The target is molybdenum cofactor cytidylyltransferase from Rhodospirillales.

Target sequence: MAISTVSITAVLLAAGRSRRFGSENKLLADMGGAPMVRRTAERLCAGKAARVVVVVGHEGDRVAAALAGLPVAVVRNARHRDGLASSVRAGLAAVDGDAAGAMMCLADQPLLEPEHYNALIDAFAARPGRILVPYFEGKRGNPVILPAAILGAVLGTALEGGADSGFRVFIDAHPDWVDRLEMGSPAYTIDFDTPRALAALDKANKDGPKDQHLKRAMEP

Starting minibinder sequence: MSRRGREKRVRYRFIDSNGEEKIDYEFIFFTDNEEERDEFDKNFLRNLAKQYKDDPEIQKWIERLLSQ

The predicted pose of the binder on its target:
């Protein structure tokens, strides 16, 4: 079956620290009437991911409260608040034993809609043995999908320290294991702080939380 | 969707024989499906055992948790 019959766990990495003065947590920034982290989790829950796990750290109780009522599991690392490796370790540990892979999602990509996540899951299902990496106009994007068989090796790389993400280092070291997918949308390569994302958030906030019209703003 | 279960919390904390805290995770579930939660916990503990395969104190601790 070439259609999305594999079980993917979405791992939403929401332990990130703010880069802004005044220490506002960008994951809690308003996005059409709800925190951005909640909107991201809602979109993941609305798609084809079989399970959604959210890893929290900095201000973890506030981030977890923003997710109340969603069918997600939240993993909070109470003692390793500044370690990216700790967040990756927790997320990979939470992947189901029967999952075919883990989709490693960032909480600061507000232009991704359920169809964007689903496109990655569908592509992975067609060739599930490879690391799926989205690209747009030559620029590497996120999320990536890691096959279940390699999660232990990716974790070993992340635990060695020195690297920010671990799985990025692993991907760079194994280019022949990568299934590069050219996408039709810049949404995979745009984070919260880009002008395009900020314009889409401004439009969403003016129009309210009626629908997910951000994809129209991003499509050529 | 309209399901509004109680928040459930499970904490896994390990301090080794030197007094060093190695593990402190808290799981927060927004579902009252206990079978799903129990399976999640067992799966997580098994994965932690793989992550700490070279730490016999953590291995023994996880074995005790899984045997409950």
């Amino acid at each position: 079956m070439a259609i999305s019959t594999v079980s993917i766990t979405a791992v939403l990495l929401a332990a990130g620290r703010s880069r802004r003065f005044g220490s506002e947590n960008k994951l809690l920034a308003d996005m059409g009437g709800a925190p951005m982290v909640r909107r991201t989790a809602e979109r993941l829950c609305a798609g084809k991911a079989a399970r959604v796990v959210v890893v929290v750290g900095h201000e973890g109780d506030r981030v977890a409260a923003a997710l109340a009522g969603l069918p997600v599991a939240v993993v909070r690392n109470a003692r390793h608040r500044d370690g990216l490796a700790s967040s990756v370790r927790a997320g990979l540990a939470a992947v189901d034993g029967d999952a075919a892979g883990a989709m490693m999602c960032l909480a600061d990509q507000p232009l991704l809609e359920p169809e964007h996540y689903n496109a990655l899951i569908d592509a992975f299902a067609a060739r599930p043995g490879r690391i799926l990496v989205p690209y747009f106009e030559g620029k590497r994007g996120n999320p990536v999908i890691l096959p279940a068989a390699i999660l232990g090796a990716v974790l070993g790389t992340a635990l060695e320290g020195g690297a920010d993400s671990g799985f990025r280092v692993f991907i760079d070291a194994h280019p022949d294991w990568v299934d590069r997918l050219e996408m039709g949308s810049p949404a995979y390569t745009i984070d919260f702080d880009t002008p395009r994302a900020l314009a889409a958030l401004d439009k969403a906030n003016k129009d309210g939380p009626k629908d997910q019209h951000l994809k129209r703003a991003m499509e050529p | 969707m309209s399901r509004r279960g109680r928040e459930k919390r499970v904490r896994y904390r390990f301090i080794d024989s030197n007094g060093e805290e190695k593990i402190d995770y808290e799981f927060i579930f927004f579902t009252d499906n206990e079978e799903e939660r129990d399976e999640f916990d067992k799966n997580f503990l098994r994965n932690l055992a793989k992550q700490y395969k070279d730490d016999p104190e953590i291995q023994k601790w996880i074995e005790r948790l899984l045997s409950q």

Every structure and binding outcome here is a computed prediction, not a measurement.

## Design 1

Q: In the starting binder, F27 on strand 2 rests against target V75, and F44 on helix 2 against target A93 and A94. Are F27D and F44L together likely to strengthen binding?

A: No, they are predicted to weaken it greatly, and no reliable complex emerges. Placing a charged aspartate against valine may be costly, but the mutations are not tested separately.

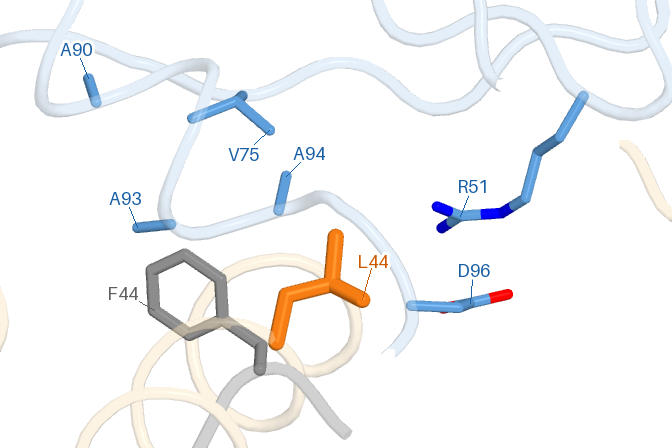
F44L near target V75, A93 and A94, with the old side chain gray, the new one orange and target residues blue. Only one of the repeated predictions is pictured each time, with dashes for its possible hydrogen bonds; the description keeps to bonds found in a majority of the models.

## Design 2

Q: Binder E21, in a loop, forms a salt bridge with target R79, while Y25 on strand 2 lies against target N77 and A90. Should E21G and Y25W go into the affinity-maturation round?

A: No, they seem to undermine predicted binding severely, leaving the binder's placement uncertain. Glycine cannot form the salt bridge, and tryptophan needs more room than tyrosine. Either could matter.

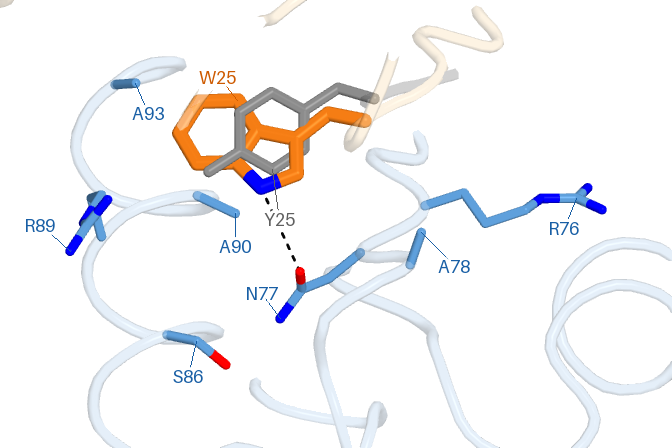
Y25W near target N77, R89 and A90.

## Design 3

Q: Binder F29, on strand 2, touches target A73. Does F29W leave binding increased, decreased or unchanged?

A: Decreased, sharply, in the prediction. With no dependable bound structure, we can only infer that the larger ring fits poorly beside the target's strand.

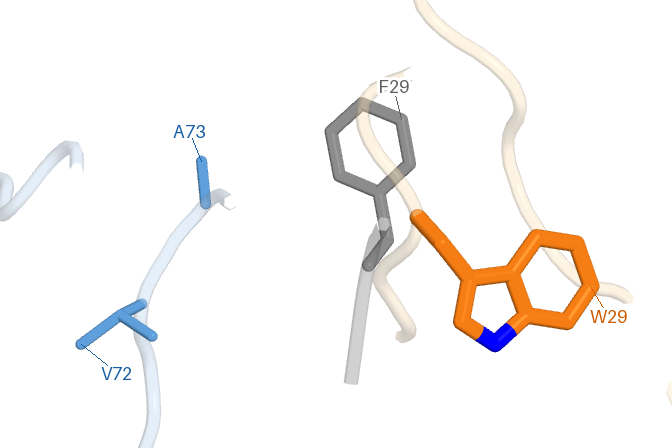
F29W beside target V72 and A73.

## Design 4

Q: Return to binder Y25, against target N77 and A90. Is Y25W alone likely to strengthen binding?

A: No, the predicted loss is large, again without a trustworthy pose. This mutation is therefore enough to explain design 2. Tryptophan may be the wrong shape for the space tyrosine fills.

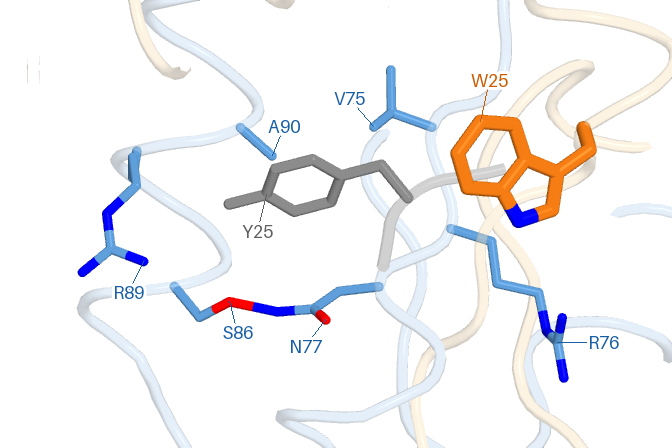
Y25W overlaid on the earlier design's pose, near target V75, N77 and A90.

## Design 5

Q: Binder F27 leans on target V75. Should F27K go into the maturation round?

A: No, modelled binding falls steeply and the binder finds no convincing placement. Variants carrying either charge here have fared badly, suggesting that this position needs a nonpolar side chain.

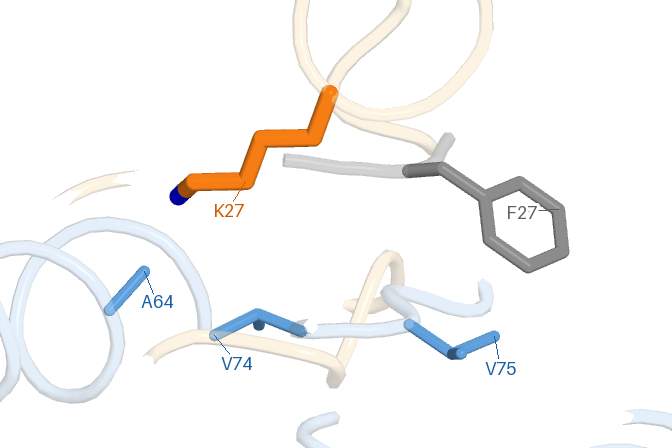
F27K overlaid on the earlier design's pose, near target A64, V74 and V75.

## Design 6

Q: Again take binder F27, on target V75, and F44, on target A93 and A94. How would you classify the effect of F27I with F44I on binding?

A: Increased, by prediction, and this becomes the running best. Binder I27 keeps V75, while I44 holds only A94. Binder L48 now reaches target A93, though F30 loses target L67. Isoleucine probably preserves the hydrophobic face, but neither mutation can be credited alone.

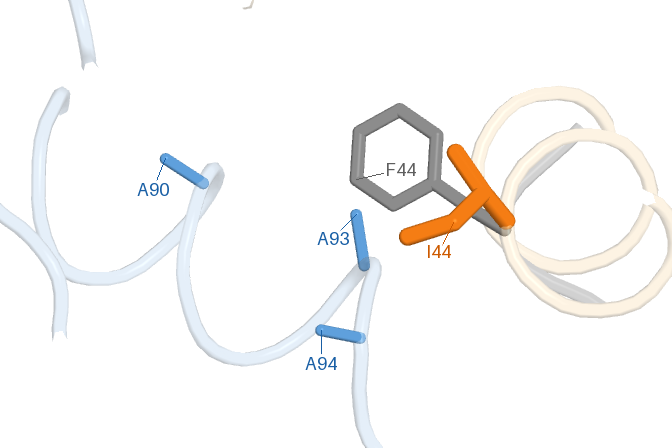
F44I near target A90, A93 and A94.

## Design 7

Q: Binder K60, on helix 3, has no lasting contact with the target. Is K60E likely to strengthen binding?

A: No, it is predicted to weaken it considerably. The glutamate also stays clear of the target, so contacts do not explain this result.

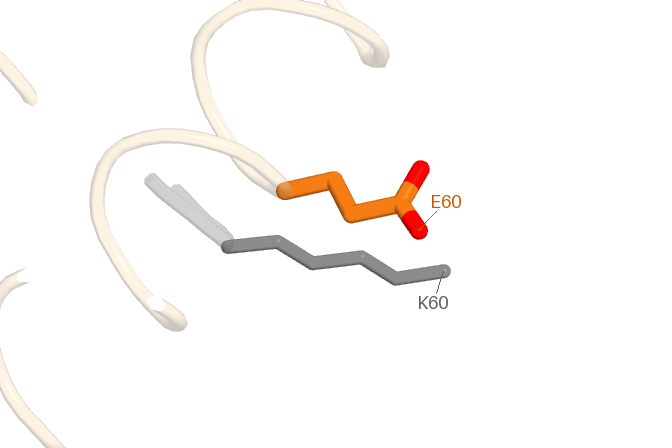
K60E, with no target residue close enough to draw.

## Design 8

Q: On binder helix 2, N47 touches target A93 and hydrogen-bonds to the backbone of A93 and V95. Binder Q51 bonds to target R89's backbone and lies against R89 and L155. Should N47S and Q51L go forward?

A: No, they seem to undermine predicted binding badly. S47 keeps the backbone bonds and adds target L92, while L51 trades R89 for nonpolar contact with target L92, A93 and L151, keeping L155. Binder Y25 and K50 gain contacts, but N43 loses its bonds to the backbone of target V95 and G97. The added contacts may not repay the lost hydrogen bonds.

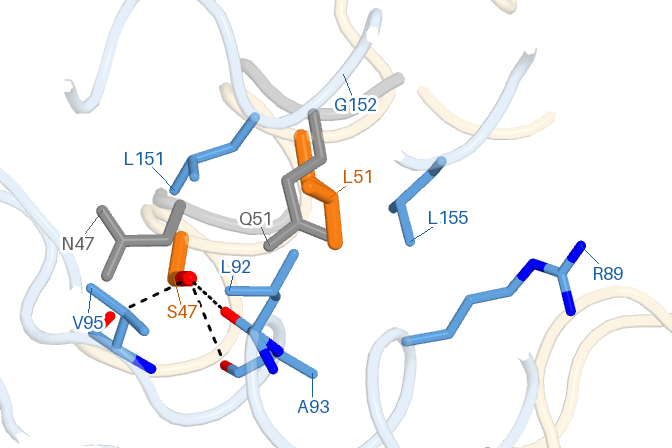
Q51L and N47S, with the old binder overlaid on the new pose, near target R89, L92, A93, V95 and L155.

## Design 9

Q: Binder F40, on helix 2, covers target R51, A73 and A94. With F40N, is binding increased, decreased or unchanged?

A: Decreased, by a wide computed margin. N40 only grazes R51 and leaves both alanines. A small polar side chain probably cannot replace the ring's broad nonpolar surface.

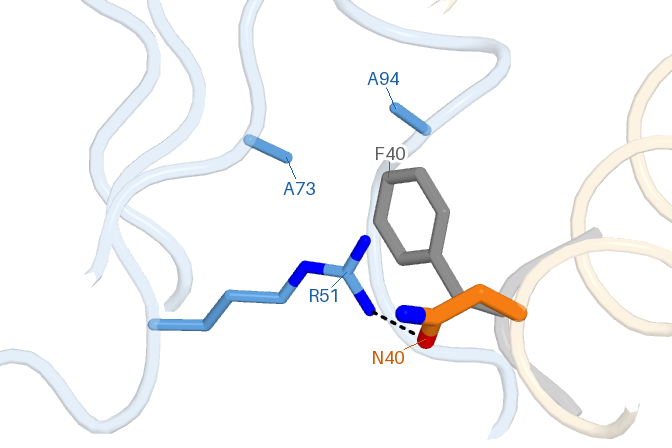
F40N near target R51, A73 and A94.

## Design 10

Q: Binder Y25 sits against target N77 and A90, and F30, in a loop, against target A68 and V74. Are Y25Q and F30L likely to strengthen binding?

A: No, they are expected to weaken it greatly, and no reliable complex forms. Both remove aromatic rings, plausibly leaving gaps, though their shares of the loss are unknown.

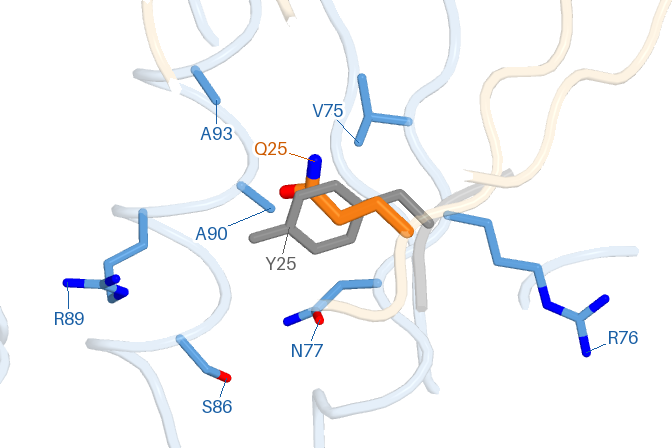
Y25Q near target V75, N77 and A90.

## Design 11

Q: Binder E36, on helix 2, forms a salt bridge with target R51. Binder Q51 bonds to target R89's backbone and touches L155. Should E36H and Q51R enter the maturation round?

A: No, predicted binding drops sharply and the pose is uncertain. Histidine gives up the negative charge facing target R51, and the new arginine may repel target R89.

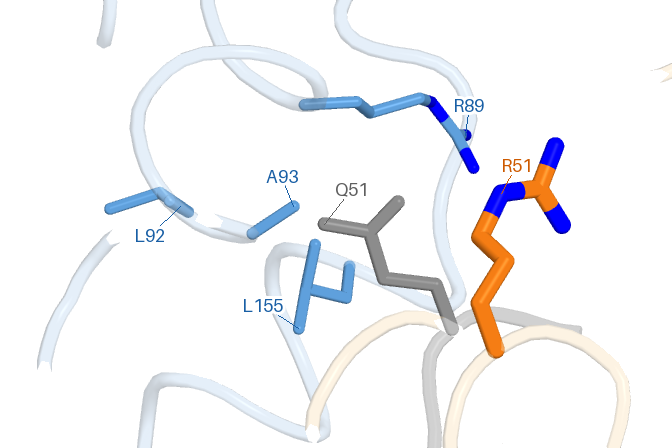
Q51R near target R89, L92, A93 and L155.

## Design 12

Q: Consider binder E36 alone, paired with target R51. How would you classify the effect of E36Q on binding?

A: Decreased in the prediction, clearly though less drastically. Q36 no longer holds the target, and binder L48 loses target A93. Glutamine is similar in size but neutral, so the charge appears to matter.

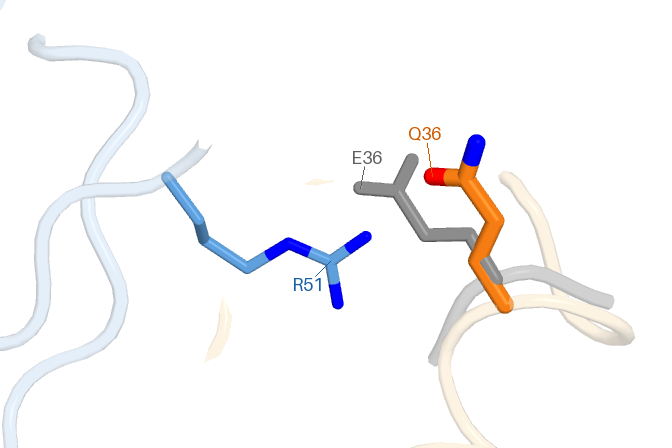
E36Q near target R51.

## Design 13

Q: Binder K22, on strand 2, brushes target R79, while Q51 bonds to target R89's backbone and touches L155. Are K22E and Q51F likely to strengthen binding?

A: No, a large loss is predicted. E22 still only skims R79, despite its opposite charge. F51 meets target L92, A93 and L155 but lacks the hydrogen bond, and binder F29 and L48 lose target A73 and A93 respectively. As in design 8, nonpolar contact may be a poor substitute for that bond.

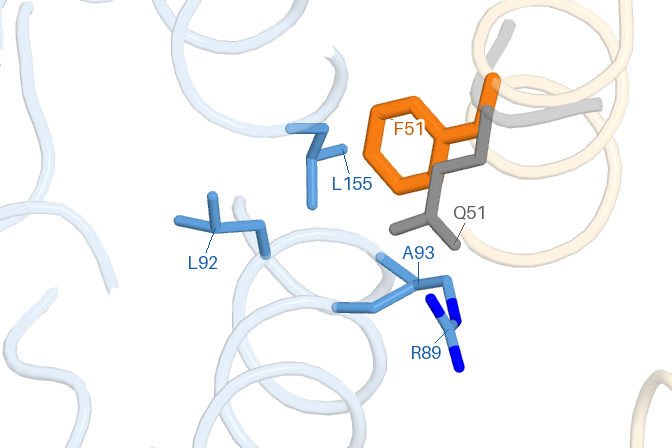
Q51F near target R89, L92, A93 and L155.

## Design 14

Q: Binder F30 rests on target A68 and V74, and F40 on target R51, A73 and A94. Should F30E and F40Y go forward?

A: No, they seem to undermine modelled binding severely, with no dependable pose. Glutamate brings charge to a nonpolar patch, and tyrosine adds a hydroxyl that may not fit. Either could be responsible.

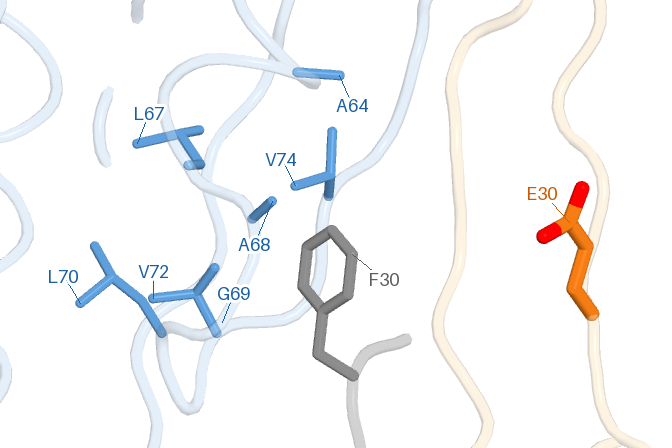
F30E overlaid on the earlier design's pose, near target L67, A68, V72 and V74.

## Design 15

Q: Binder I58, on helix 3, makes no persistent target contact. Does I58M leave binding increased, decreased or unchanged?

A: Increased, as predicted, so I58M joins F27I and F44I in the running best. M58 also stays off the target. Binder E21 now nestles against target R79, while Q51 keeps its bond to target R89 but no longer presses against it. Any effect is presumably indirect, since these small shifts do not explain the gain.

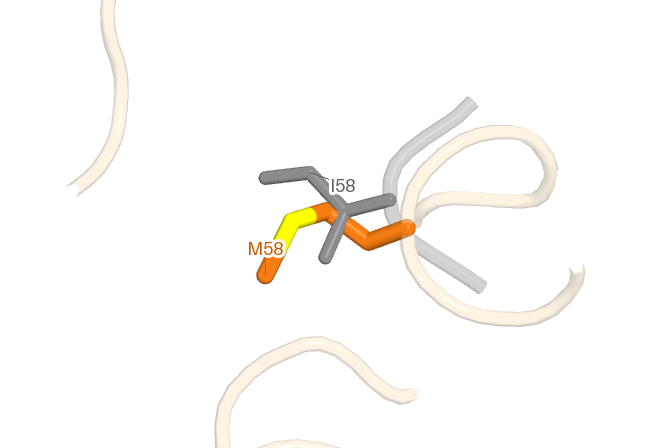
I58M, with no target residue close enough to draw.

## Design 16

Q: Binder E21 lies against target R79 in a salt bridge, and F40 covers target R51, A73 and A94. Are E21I and F40I likely to strengthen binding?

A: No, they are predicted to weaken it greatly. I21 still touches R79 and hydrogen-bonds to it through the backbone, but the salt bridge is gone. I40, like N40, only grazes R51, suggesting that this position needs reach as well as hydrophobicity. Both losses may contribute.

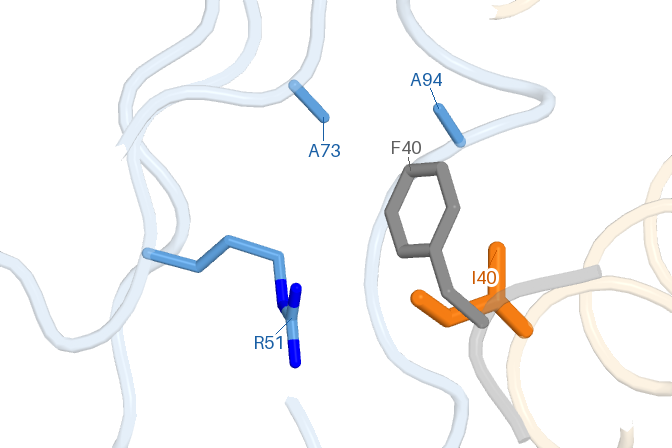
F40I near target R51, A73 and A94.

## Design 17

Q: Binder I28, on strand 2, pairs backbones with target V74 and touches it. Binder Q51 bonds to target R89's backbone and meets L155. Should I28V and Q51S enter the maturation round?

A: No, expected binding falls steeply. V28 keeps the backbone pairing but loses the close packing, and S51 scarcely reaches R89. Binder N47 gains a bond to target L92's backbone, but Y25 loses target V75 and F40 loses both alanines. The shorter side chains probably loosen the fit.

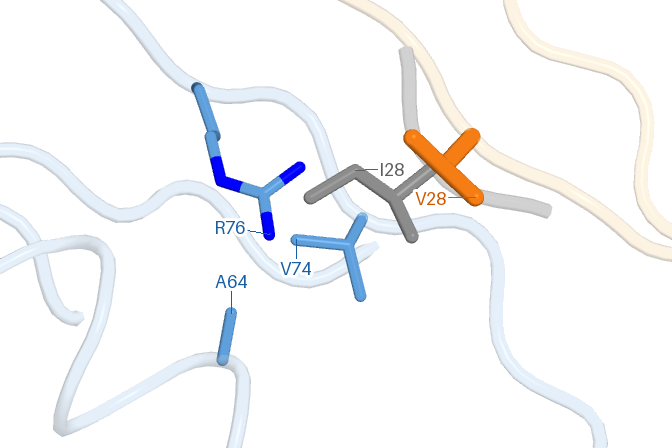
I28V near target A64, V74 and R76.

## Design 18

Q: On binder helix 2, E39 has no stable target contact and I44 touches target A94. How would you classify the effect of E39K with I44F on binding?

A: Increased, according to the prediction, and both are kept. K39 stays off the target, while the restored F44 spans target V75, A93 and A94. Binder I27 gives up V75, and F30 gains target L67, G69 and V72. The ring may fill this patch better alongside I27, though E39K could also contribute.

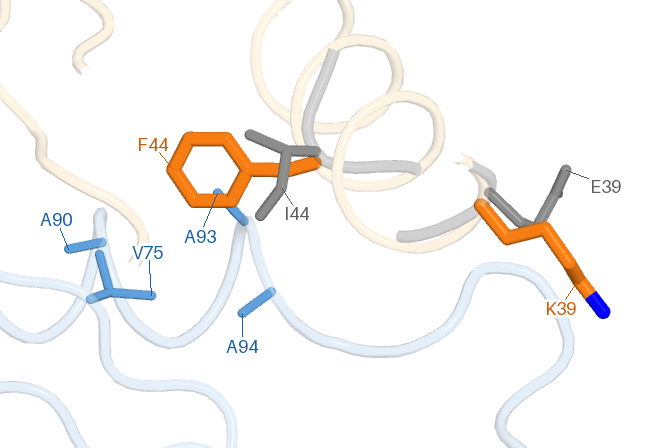
I44F and E39K, with target V75, A90, A93 and A94 drawn.

## What the target wants

Design 18 is the overall best, with a confidently modelled interface and far better predicted binding than the start. It carries F27I, E39K and I58M, with position 44 back to phenylalanine.

Final sequence: MSRRGREKRVRYRFIDSNGEEKIDYEIIFFTDNEEERDKFDKNFLRNLAKQYKDDPEMQKWIERLLSQ

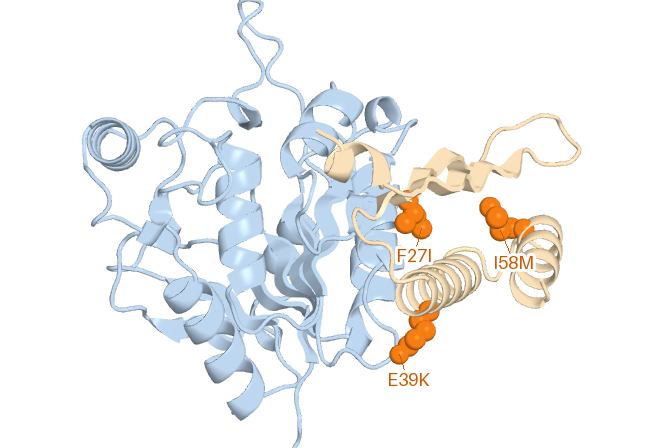
The final complex, target pale blue and binder pale orange, with side chains that differ from the start as orange spheres.

The predictions favor a binder strand whose D24, E26 and I28 pair backbones with target A78, R76 and V74. Around it they favor aromatic binder side chains: Y25 against target V75, N77 and A90, F29 against A73, and F30 against the patch from L67 to V74. Binder F40 and F44 cover the target's alanine-rich surface at A73, A93 and A94, with isoleucine also tolerated at 44. Binder position 27 appears to need a nonpolar residue.

At the edges, the favored design sets acidic binder residues E21, E26 and E36 against target R79, R76 and R51, with the clearest evidence for E36. Binder amides N43, N47 and Q51 hydrogen-bond to the target's backbone. Every design replacing Q51 fares much worse, although each carries another mutation.

The predictions disfavor tryptophan at binder positions 25 and 29, charge at 27, smaller side chains at 40 and a neutral residue at 36. They also argue against glutamate at 60, even though that position lies off the interface.